Side-chain replacements in a minibinder against a Streptomyces carrier domain-containing protein

Target, a carrier domain-containing protein from Streptomyces (possibly one domain of it): MPGRTPSSPSETPSADATPAGQQLARLCELFGQSLGTPCGPRDSLFDLGGDSLTVTRLISSVHRELAAELTFQDVIDHPSPHELAQLVGGAGRPPGDSP

Starting minibinder, 81 residues: PSLSEALEELARKALDYVEEGKGDKNAVMRALGDYIDALEEEGEGEFSPERLLEEMKERLDEEKYEKAREAVLEVIEEIMR

Backbone model:
């Protein structure tokens, strides 16, 4: 069966970079702002000295900047930018097993 | 927002939450986060529930204060659990 062609949605982008990369970078920024220290994509906010007030501030900033609604438990369960980016972005499911 | 504006917005969200169908607890939590940010930005010291409630009491009449206090304490208890 010939004719398997992956589709590429990269025509006429309105944004500068990939949405997923931009969202993760923005989350790292928001984590760092709430913590008062730089935070990498896989750093736990609790390992960097964050506490429940840090989480509360992060939830507010994520809603304000990314229009995403997190609960306190969401951050407790996913305390790194990488984990929350997957939750917040719901960046679509991975493409199916094909193509 | 300024500290005063963040406090007023927090009080408003707390009252909305108590009224059925107008607000939710996450909106109160987000407003609380903004208040905490404003404290830090203005150099006003660490977050104090007692200070927050005192300021709300000064701005609201007694009936509204009691309702707002209930909502705010519920959120604080959740985050300080």
């Amino acid at each position: 069966m010939p004719g398997r062609t992956p589709s590429s949605p990269s025509e006429t982008p309105s944004a500068d970079a990939t949405p997923a990369g931009q969202q993760l970078a923005r989350l790292c920024e928001l984590f760092g702002q709430s913590l008062g220290t730089p935070c990498g994509p896989r750093d736990s906010l609790f390992d960097l000295g964050g506490d429940s007030l840090t989480v509360t501030r992060l939830i507010s900033s994520v809603h304000r900047e990314l229009a995403a609604e997190l609960t306190f438990q969401d951050v407790i369960d996913h305390p790194s930018p990488h984990e929350l980016a997957q939750l917040v972005g719901g960046a679509g499911r991975p493409p199916g097993d094909s193509p | 927002p300024s500290l005063s504006e963040a406090l007023e917005e927090l009080a408003r969200k707390a009252l909305d939450y108590v009224e059925e169908g107008k607000g939710d607890k996450n909106a109160v939590m987000r407003a609380l986060g903004d208040y905490i940010d404003a404290l830090e930005e203005e150099g006003e010291g660490e977050f104090s529930p007692e200070r927050l409630l005192e300021e709300m009491k000064e701005r609201l009449d007694e009936e509204k204060y009691e309702k707002a206090r209930e909502a705010v304490l519920e959120v604080i208890e959740e985050i300080m659990r």

The site comprised a helical stretch of the target from Ser52 to Arg64, the loop residues Glu69, Leu70 and Thr71, and the adjoining Phe72. It offered nonpolar side chains such as Leu53, Ile59 and Phe72 alongside serine hydroxyls and the charged Arg57 and Arg64. The starting binder faced it mainly with its second helix, the following loop and the end of its fourth helix. All structures and effects on binding were computed with a model, and none was measured. Each mutant was made from, and compared with, the best design so far, called the incumbent.

The first mutant combined leucine 32 to lysine, isoleucine 36 to valine and glutamate 78 to histidine. Binder Ile36 had rested against target Arg57, while Leu32 and Glu78 had grazed target Thr56 and Phe72, respectively. Predicted binding was greatly reduced. The model could not place this mutant reliably, so there were no new contacts to examine, and no single replacement could be blamed.

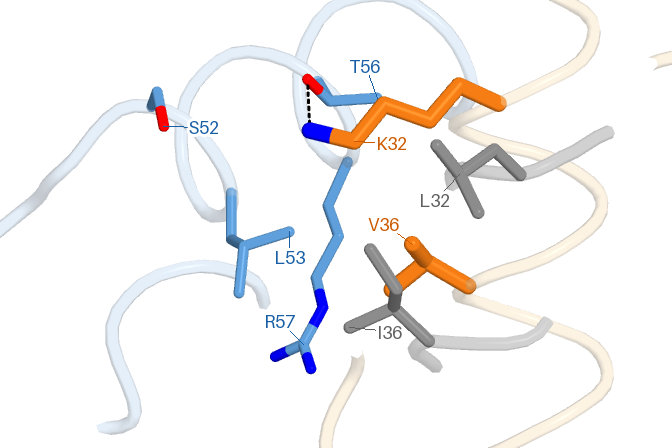
Isoleucine 36 to valine and leucine 32 to lysine near target Ser52, Leu53, Thr56 and Arg57, with old side chains gray, new ones orange and target residues blue. Here and below, any dashes link polar atoms that lie close in one sampled model; the description keeps to bonds found in a majority of the models.

Asparagine 26 to histidine altered a second-helix residue in light contact with target Leu70 and Thr71. The mutant underperformed in silico. His26 held no lasting contact with the target, although binder Asp37 gained a salt bridge to target Arg64. The bulkier ring may have fitted less well beside the target loop than the amide did.

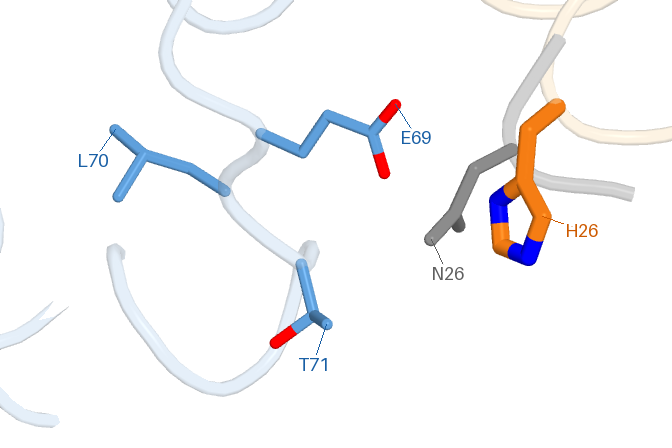
Asparagine 26 to histidine beside target Glu69, Leu70 and Thr71.

Lysine 57 to arginine, in the binder's third helix, involved a residue with no persistent target contact. Predicted binding was essentially unchanged, and the starting design remained the incumbent. The arginine also stayed clear of the target, as might be expected of a charge-preserving replacement outside the interface.

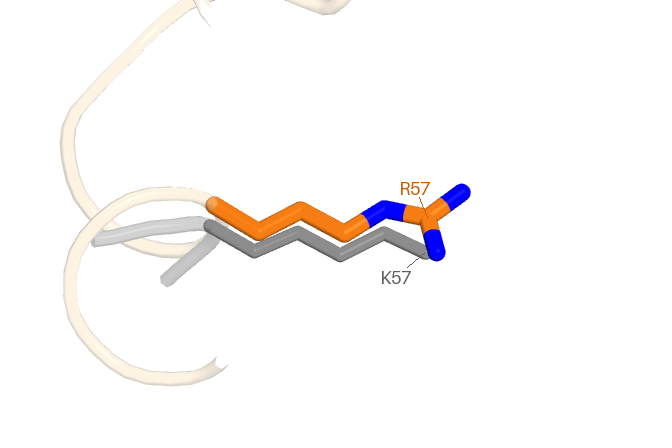
Lysine 57 to arginine in the binder, with no target residue near enough to draw.

Aspartate 37 to asparagine removed the charge from a second-helix residue that lay against target Arg57 and formed a salt bridge with it. Predicted binding improved, and this mutant became the incumbent. Asn37 still lay against Arg57 and now hydrogen-bonded to its side chain, its backbone and target Ser61. Elsewhere, binder Pro1 met target Arg64, and binder Asp34 added a backbone hydrogen bond to target Ser60. An amide can both donate and accept hydrogen bonds, which probably suited this spot better than a carboxylate.

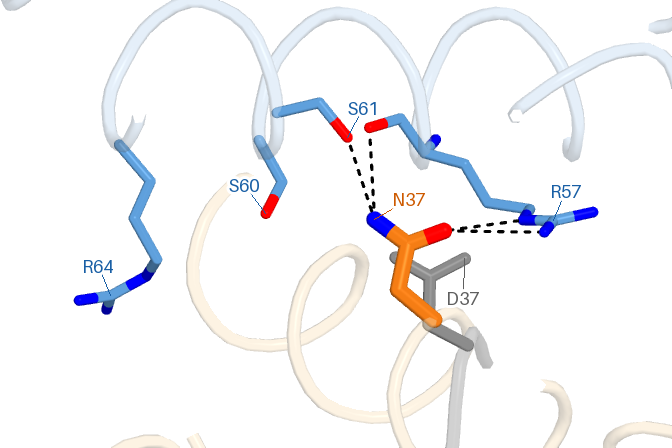
Aspartate 37 to asparagine among target Arg57, Ser60, Ser61 and Arg64.

The next mutant carried arginine 30 to histidine, asparagine 37 to tryptophan and phenylalanine 47 to leucine. Binder Arg30 had contacted target Ile59, Ser60, His63 and Glu69, Asn37 had bonded to target Arg57 and Ser61, and Phe47 had brushed target Leu53. By the model, the mutant was far less likely to bind. His30 retained only His63, and Leu47 stayed in marginal contact with Leu53. Trp37 spread across target Gln33, Ser34, Arg57 and Ser61 but kept only the hydrogen bond to the Arg57 backbone. Losses at either position 30 or 37 could have contributed.

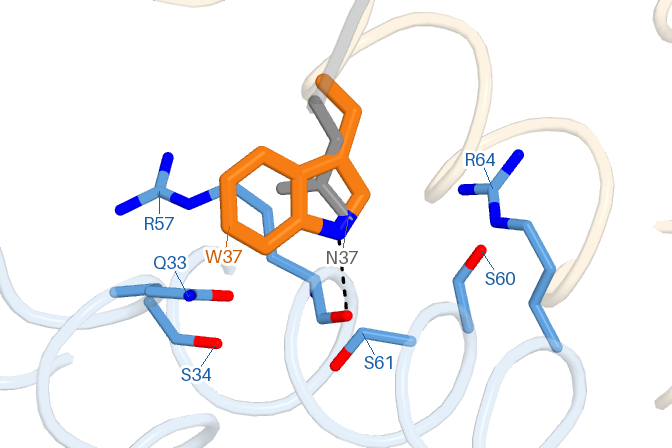
Asparagine 37 to tryptophan with target Gln33, Ser34, Arg57, Ser60, Ser61 and Arg64.

Glutamate 46 to proline fell in a binder loop, at a position that did not engage the target. It made no appreciable difference to predicted binding and was not retained. Proline formed no stable contact either, and the loop apparently tolerated its more constrained backbone.

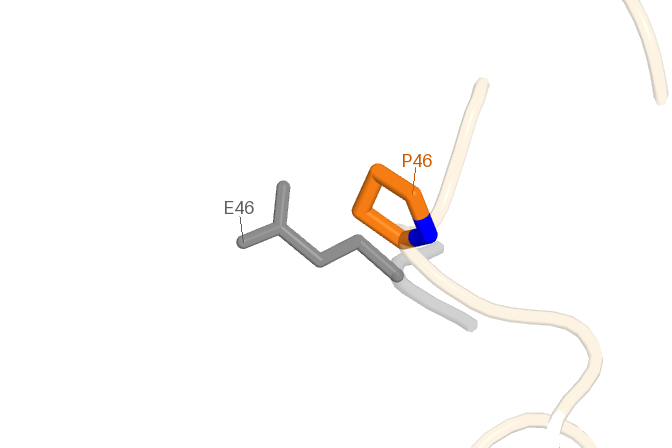
Glutamate 46 to proline, with no target residue within drawing range.

Isoleucine 36 to aspartate put a negative charge where a nonpolar side chain had leaned on target Arg57. This replacement was predicted to diminish binding sharply. Asp36 kept that contact and added a salt bridge, but binder Arg30 lost its backbone hydrogen bond to target Ser60. The ion pair probably failed to repay the cost of stripping water from a carboxylate and giving up nonpolar surface.

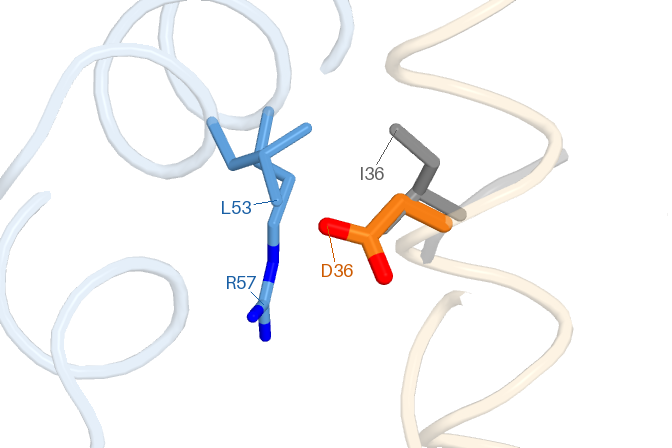
Isoleucine 36 to aspartate next to target Leu53 and Arg57.

Isoleucine 36 to leucine changed the branching of the same neighbor of target Arg57. The mutant outperformed the incumbent in silico and succeeded it, carrying Asn37 and Leu36 forward. Leu36 reached target Leu53 and Thr56 as well as Arg57. Leucine has the same size as isoleucine but branches farther from the backbone, which likely let it fill this patch more closely.

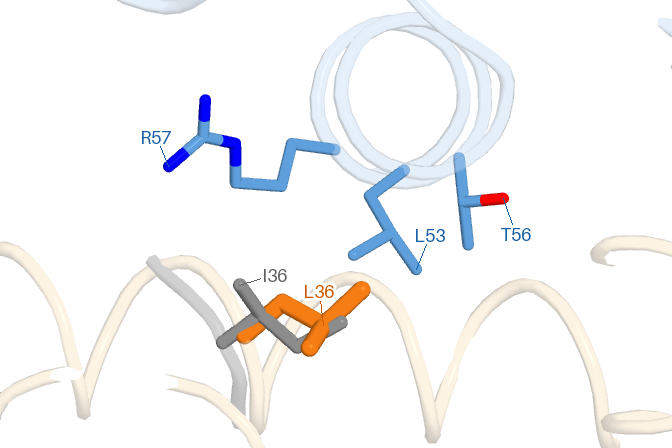
Isoleucine 36 to leucine next to target Leu53, Thr56 and Arg57.

Proline 1 to methionine, methionine 29 to alanine and valine 72 to alanine were made together. Binder Pro1 had rested on target Arg64 and Met29 on target Ile59 and Phe72, whereas binder Val72 had no regular target partner. Predicted binding fell steeply. Met1 only grazed Arg64, and Ala29 only grazed target Thr56. Binder Asn26 gained contacts with target Thr71 and Phe72, and Arg30 settled against target Ser60, but Arg30 lost target Glu69 and Leu36 lost Thr56. Reduced nonpolar contact was a plausible cause, though this mutant did not separate the replacements.

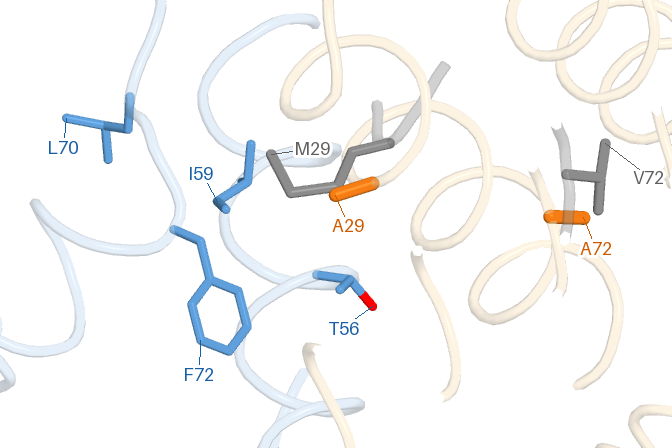
Methionine 29 to alanine and valine 72 to alanine, with target Thr56, Ile59, Leu70 and Phe72.

Methionine 29 to alanine was then made alone, shortening the side chain that covered target Ile59 and Phe72. The mutant underperformed by a wide margin in silico. Ala29 made only glancing contact with target Thr56, and binder Arg30 again lost target Glu69. In this background the one replacement sufficed for a large loss, presumably because nothing made up for uncovering the nonpolar patch.

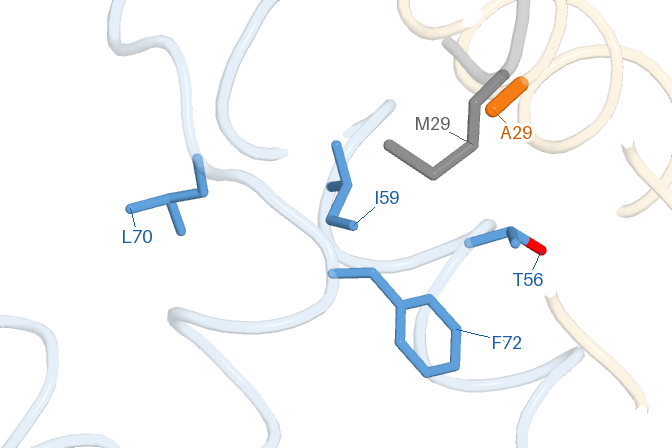
Methionine 29 to alanine opposite target Thr56, Ile59, Leu70 and Phe72.

Phenylalanine 47 to methionine changed the binder loop residue that sat against target Leu53. Predicted binding was reduced. Met47 sat against Leu53 too, so the contacts did not explain the difference, although a rigid ring may have offered a better surface than a flexible chain.

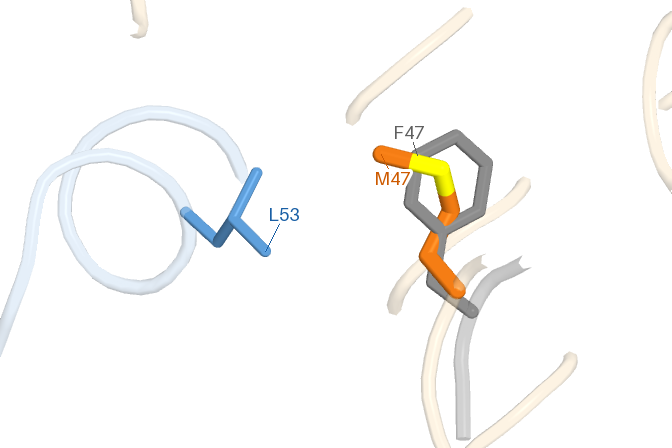
Phenylalanine 47 to methionine beside target Leu53.

Aspartate 34 to glycine removed a second-helix side chain that hydrogen-bonded to target Ser60 and lay against target Arg64 in a salt bridge. The mutant was about as likely to bind as the incumbent, by the model, and was not kept. Gly34 preserved only the backbone hydrogen bond to Ser60. The aspartate's interactions seemed to bring little net benefit, as is common for polar pairs that compete with water.

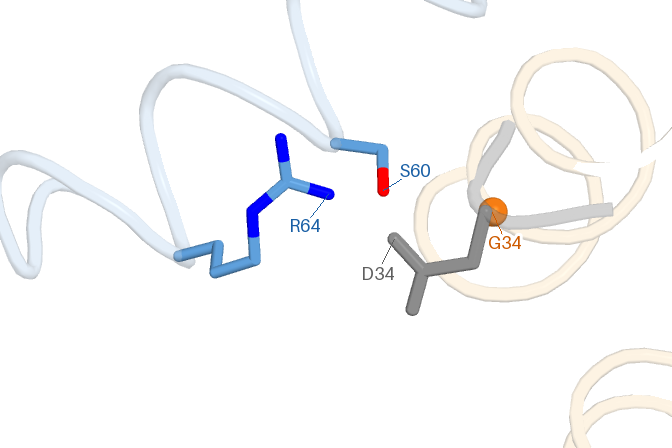
Aspartate 34 to glycine facing target Ser60 and Arg64.

Lysine 22 to arginine affected a binder loop residue without a steady partner on the target. Predicted binding stayed about level, and the incumbent stood. Arg22 likewise found no partner, which probably accounted for the lack of effect.

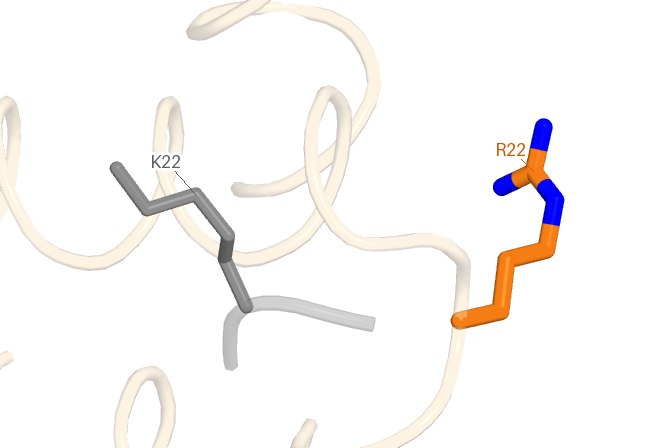
Lysine 22 to arginine, with the old binder superimposed on the new pose and no target residue close enough to show.

Another mutant joined glutamate 9 to arginine and glutamate 20 to arginine with methionine 29 to alanine. The two first-helix glutamates had not engaged the target, while Met29 had covered target Ile59 and Phe72. The combination was predicted to diminish binding greatly. Neither arginine made lasting contact, and Ala29 merely skimmed target Thr56, Ile59 and Phe72. Binder Asn26 gained target Thr71, but Arg30 lost target Glu69 and Leu36 lost Thr56. The result resembled that of Ala29 alone, suggesting the same cause.

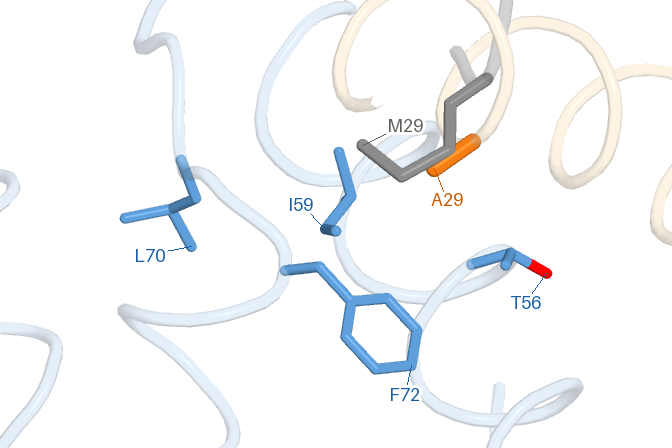
Methionine 29 to alanine near target Thr56, Ile59, Leu70 and Phe72.

Glycine 33 to alanine, aspartate 34 to asparagine and glutamate 40 to aspartate all lay along the second helix. Binder Gly33 had lightly touched target Thr56, Arg57 and Ser60, Asp34 had bonded to target Ser60 and Arg64, and Glu40 had formed a salt bridge with Arg57. The model rated this mutant much less likely to bind and gave it no dependable pose. A methyl group at position 33 may have crowded the target helix, or the shorter Asp40 may have fallen short of Arg57, but neither was tested alone.

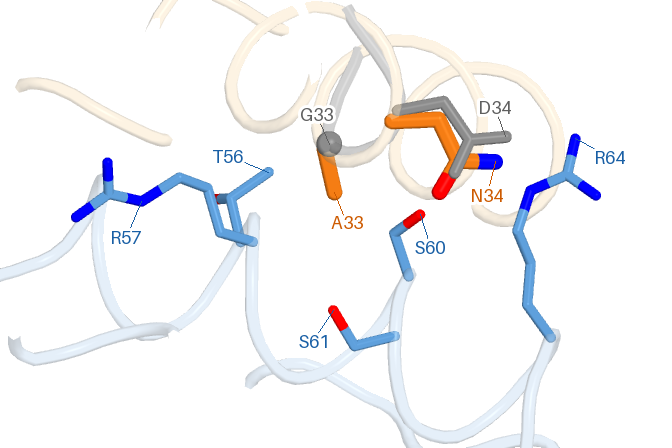
Aspartate 34 to asparagine and glycine 33 to alanine, with the mutant superimposed on the earlier pose beside target Thr56, Arg57, Ser60, Ser61 and Arg64.

Methionine 29 to alanine was also combined with aspartate 34 to glycine and glutamate 58 to arginine. Binder Met29 had contacted target Ile59 and Phe72, Asp34 had engaged target Ser60 and Arg64, and Glu58 in the third helix had no steady target contact. Predicted binding improved, and all three replacements passed into the new incumbent. Ala29 grazed target Thr56 and Ile59, Gly34 kept its backbone bond to Ser60, and Arg58 stayed off the target. Binder Asn26 now lay against target Thr71 and hydrogen-bonded to the backbone of target Leu70 and Phe72, while binder Arg30 lost target Glu69 and both Leu36 and Ile79 lost Thr56. Since Ala29 alone had been strongly unfavorable and Gly34 alone neutral, the effects appeared to depend on one another. Two smaller residues may have let the helix settle differently, bringing Asn26 onto the target loop, although a contribution from Arg58 could not be excluded.

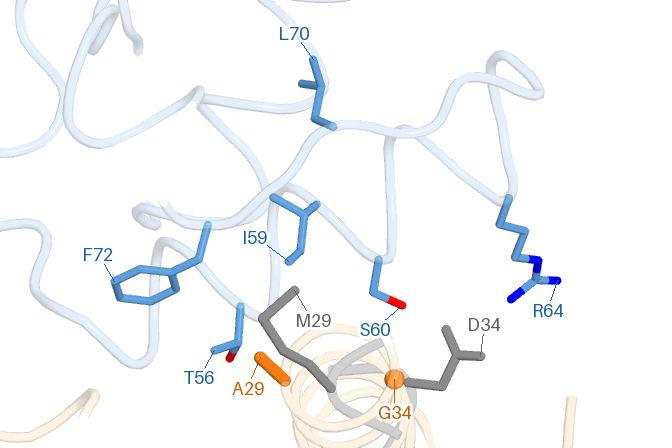
Methionine 29 to alanine and aspartate 34 to glycine, with target Thr56, Ile59, Ser60, Arg64, Leu70 and Phe72.

Arginine 30 to histidine replaced a side chain that now stretched along target Ile59, Ser60 and His63. Predicted binding was greatly reduced. His30 touched target Ile59 and Glu69 and formed hydrogen bonds with Ser60 and the Leu70 backbone, and binder Leu32, Leu36 and Ile79 gained contact with target Thr56. However, the His63 contact disappeared, as did the bond from binder Asn26 to the target Phe72 backbone. Those losses may have outweighed the added contacts.

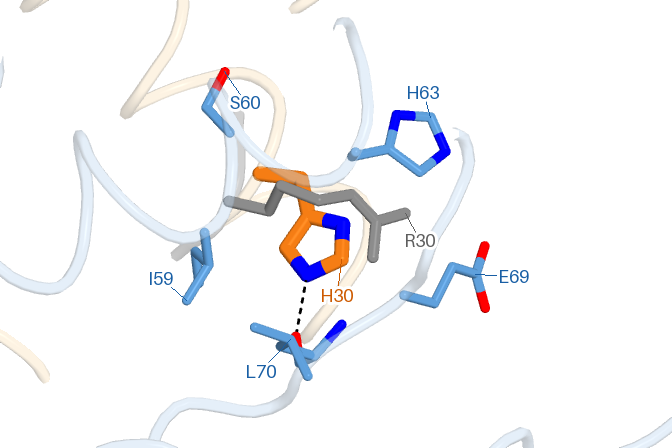
Arginine 30 to histidine among target Ile59, Ser60, His63, Glu69 and Leu70.

The best design overall carried Ala29, Gly34, Leu36, Asn37 and Arg58. It far outperformed the starting design in silico, and its interface was modelled with confidence.

Final sequence: PSLSEALEELARKALDYVEEGKGDKNAVARALGGYLNALEEEGEGEFSPERLLEEMKRRLDEEKYEKAREAVLEVIEEIMR

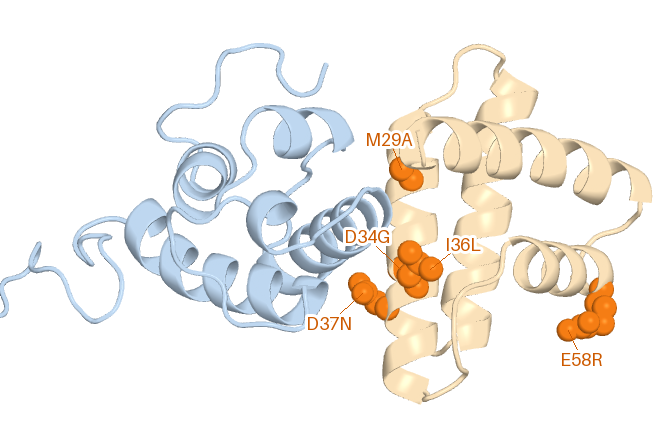
The final complex, with the target pale blue, the binder pale orange and side chains that differ from the start as orange spheres.

Taken together, the predictions favored an interface carried by the binder's second helix. They favored leucine at position 36 against target Leu53 and Arg57, a neutral amide at 37 bonding to target Arg57 and Ser61, a long arginine at 30 along target Ile59, Ser60 and His63, and asparagine at 26 for the backbone of target Leu70 and Phe72. Phenylalanine was preferred to methionine at binder position 47. The final interface also retained binder Glu40 paired with target Arg57, Pro1 on target Arg64, Ile79 on target Ser52 and Phe72, and Met80 on target Leu53, though none was tested singly.

The predictions argued against aspartate at binder position 36, histidine at 26 or 30 and, less certainly, enlargement of Gly33 or Asn37. They disfavored shortening Met29 except in the company of Gly34 and Arg58, and single replacements away from the interface offered no gain. At this site, nonpolar fit and well-placed hydrogen bonds appeared to matter more for predicted binding than pairing the target's arginines with acidic side chains.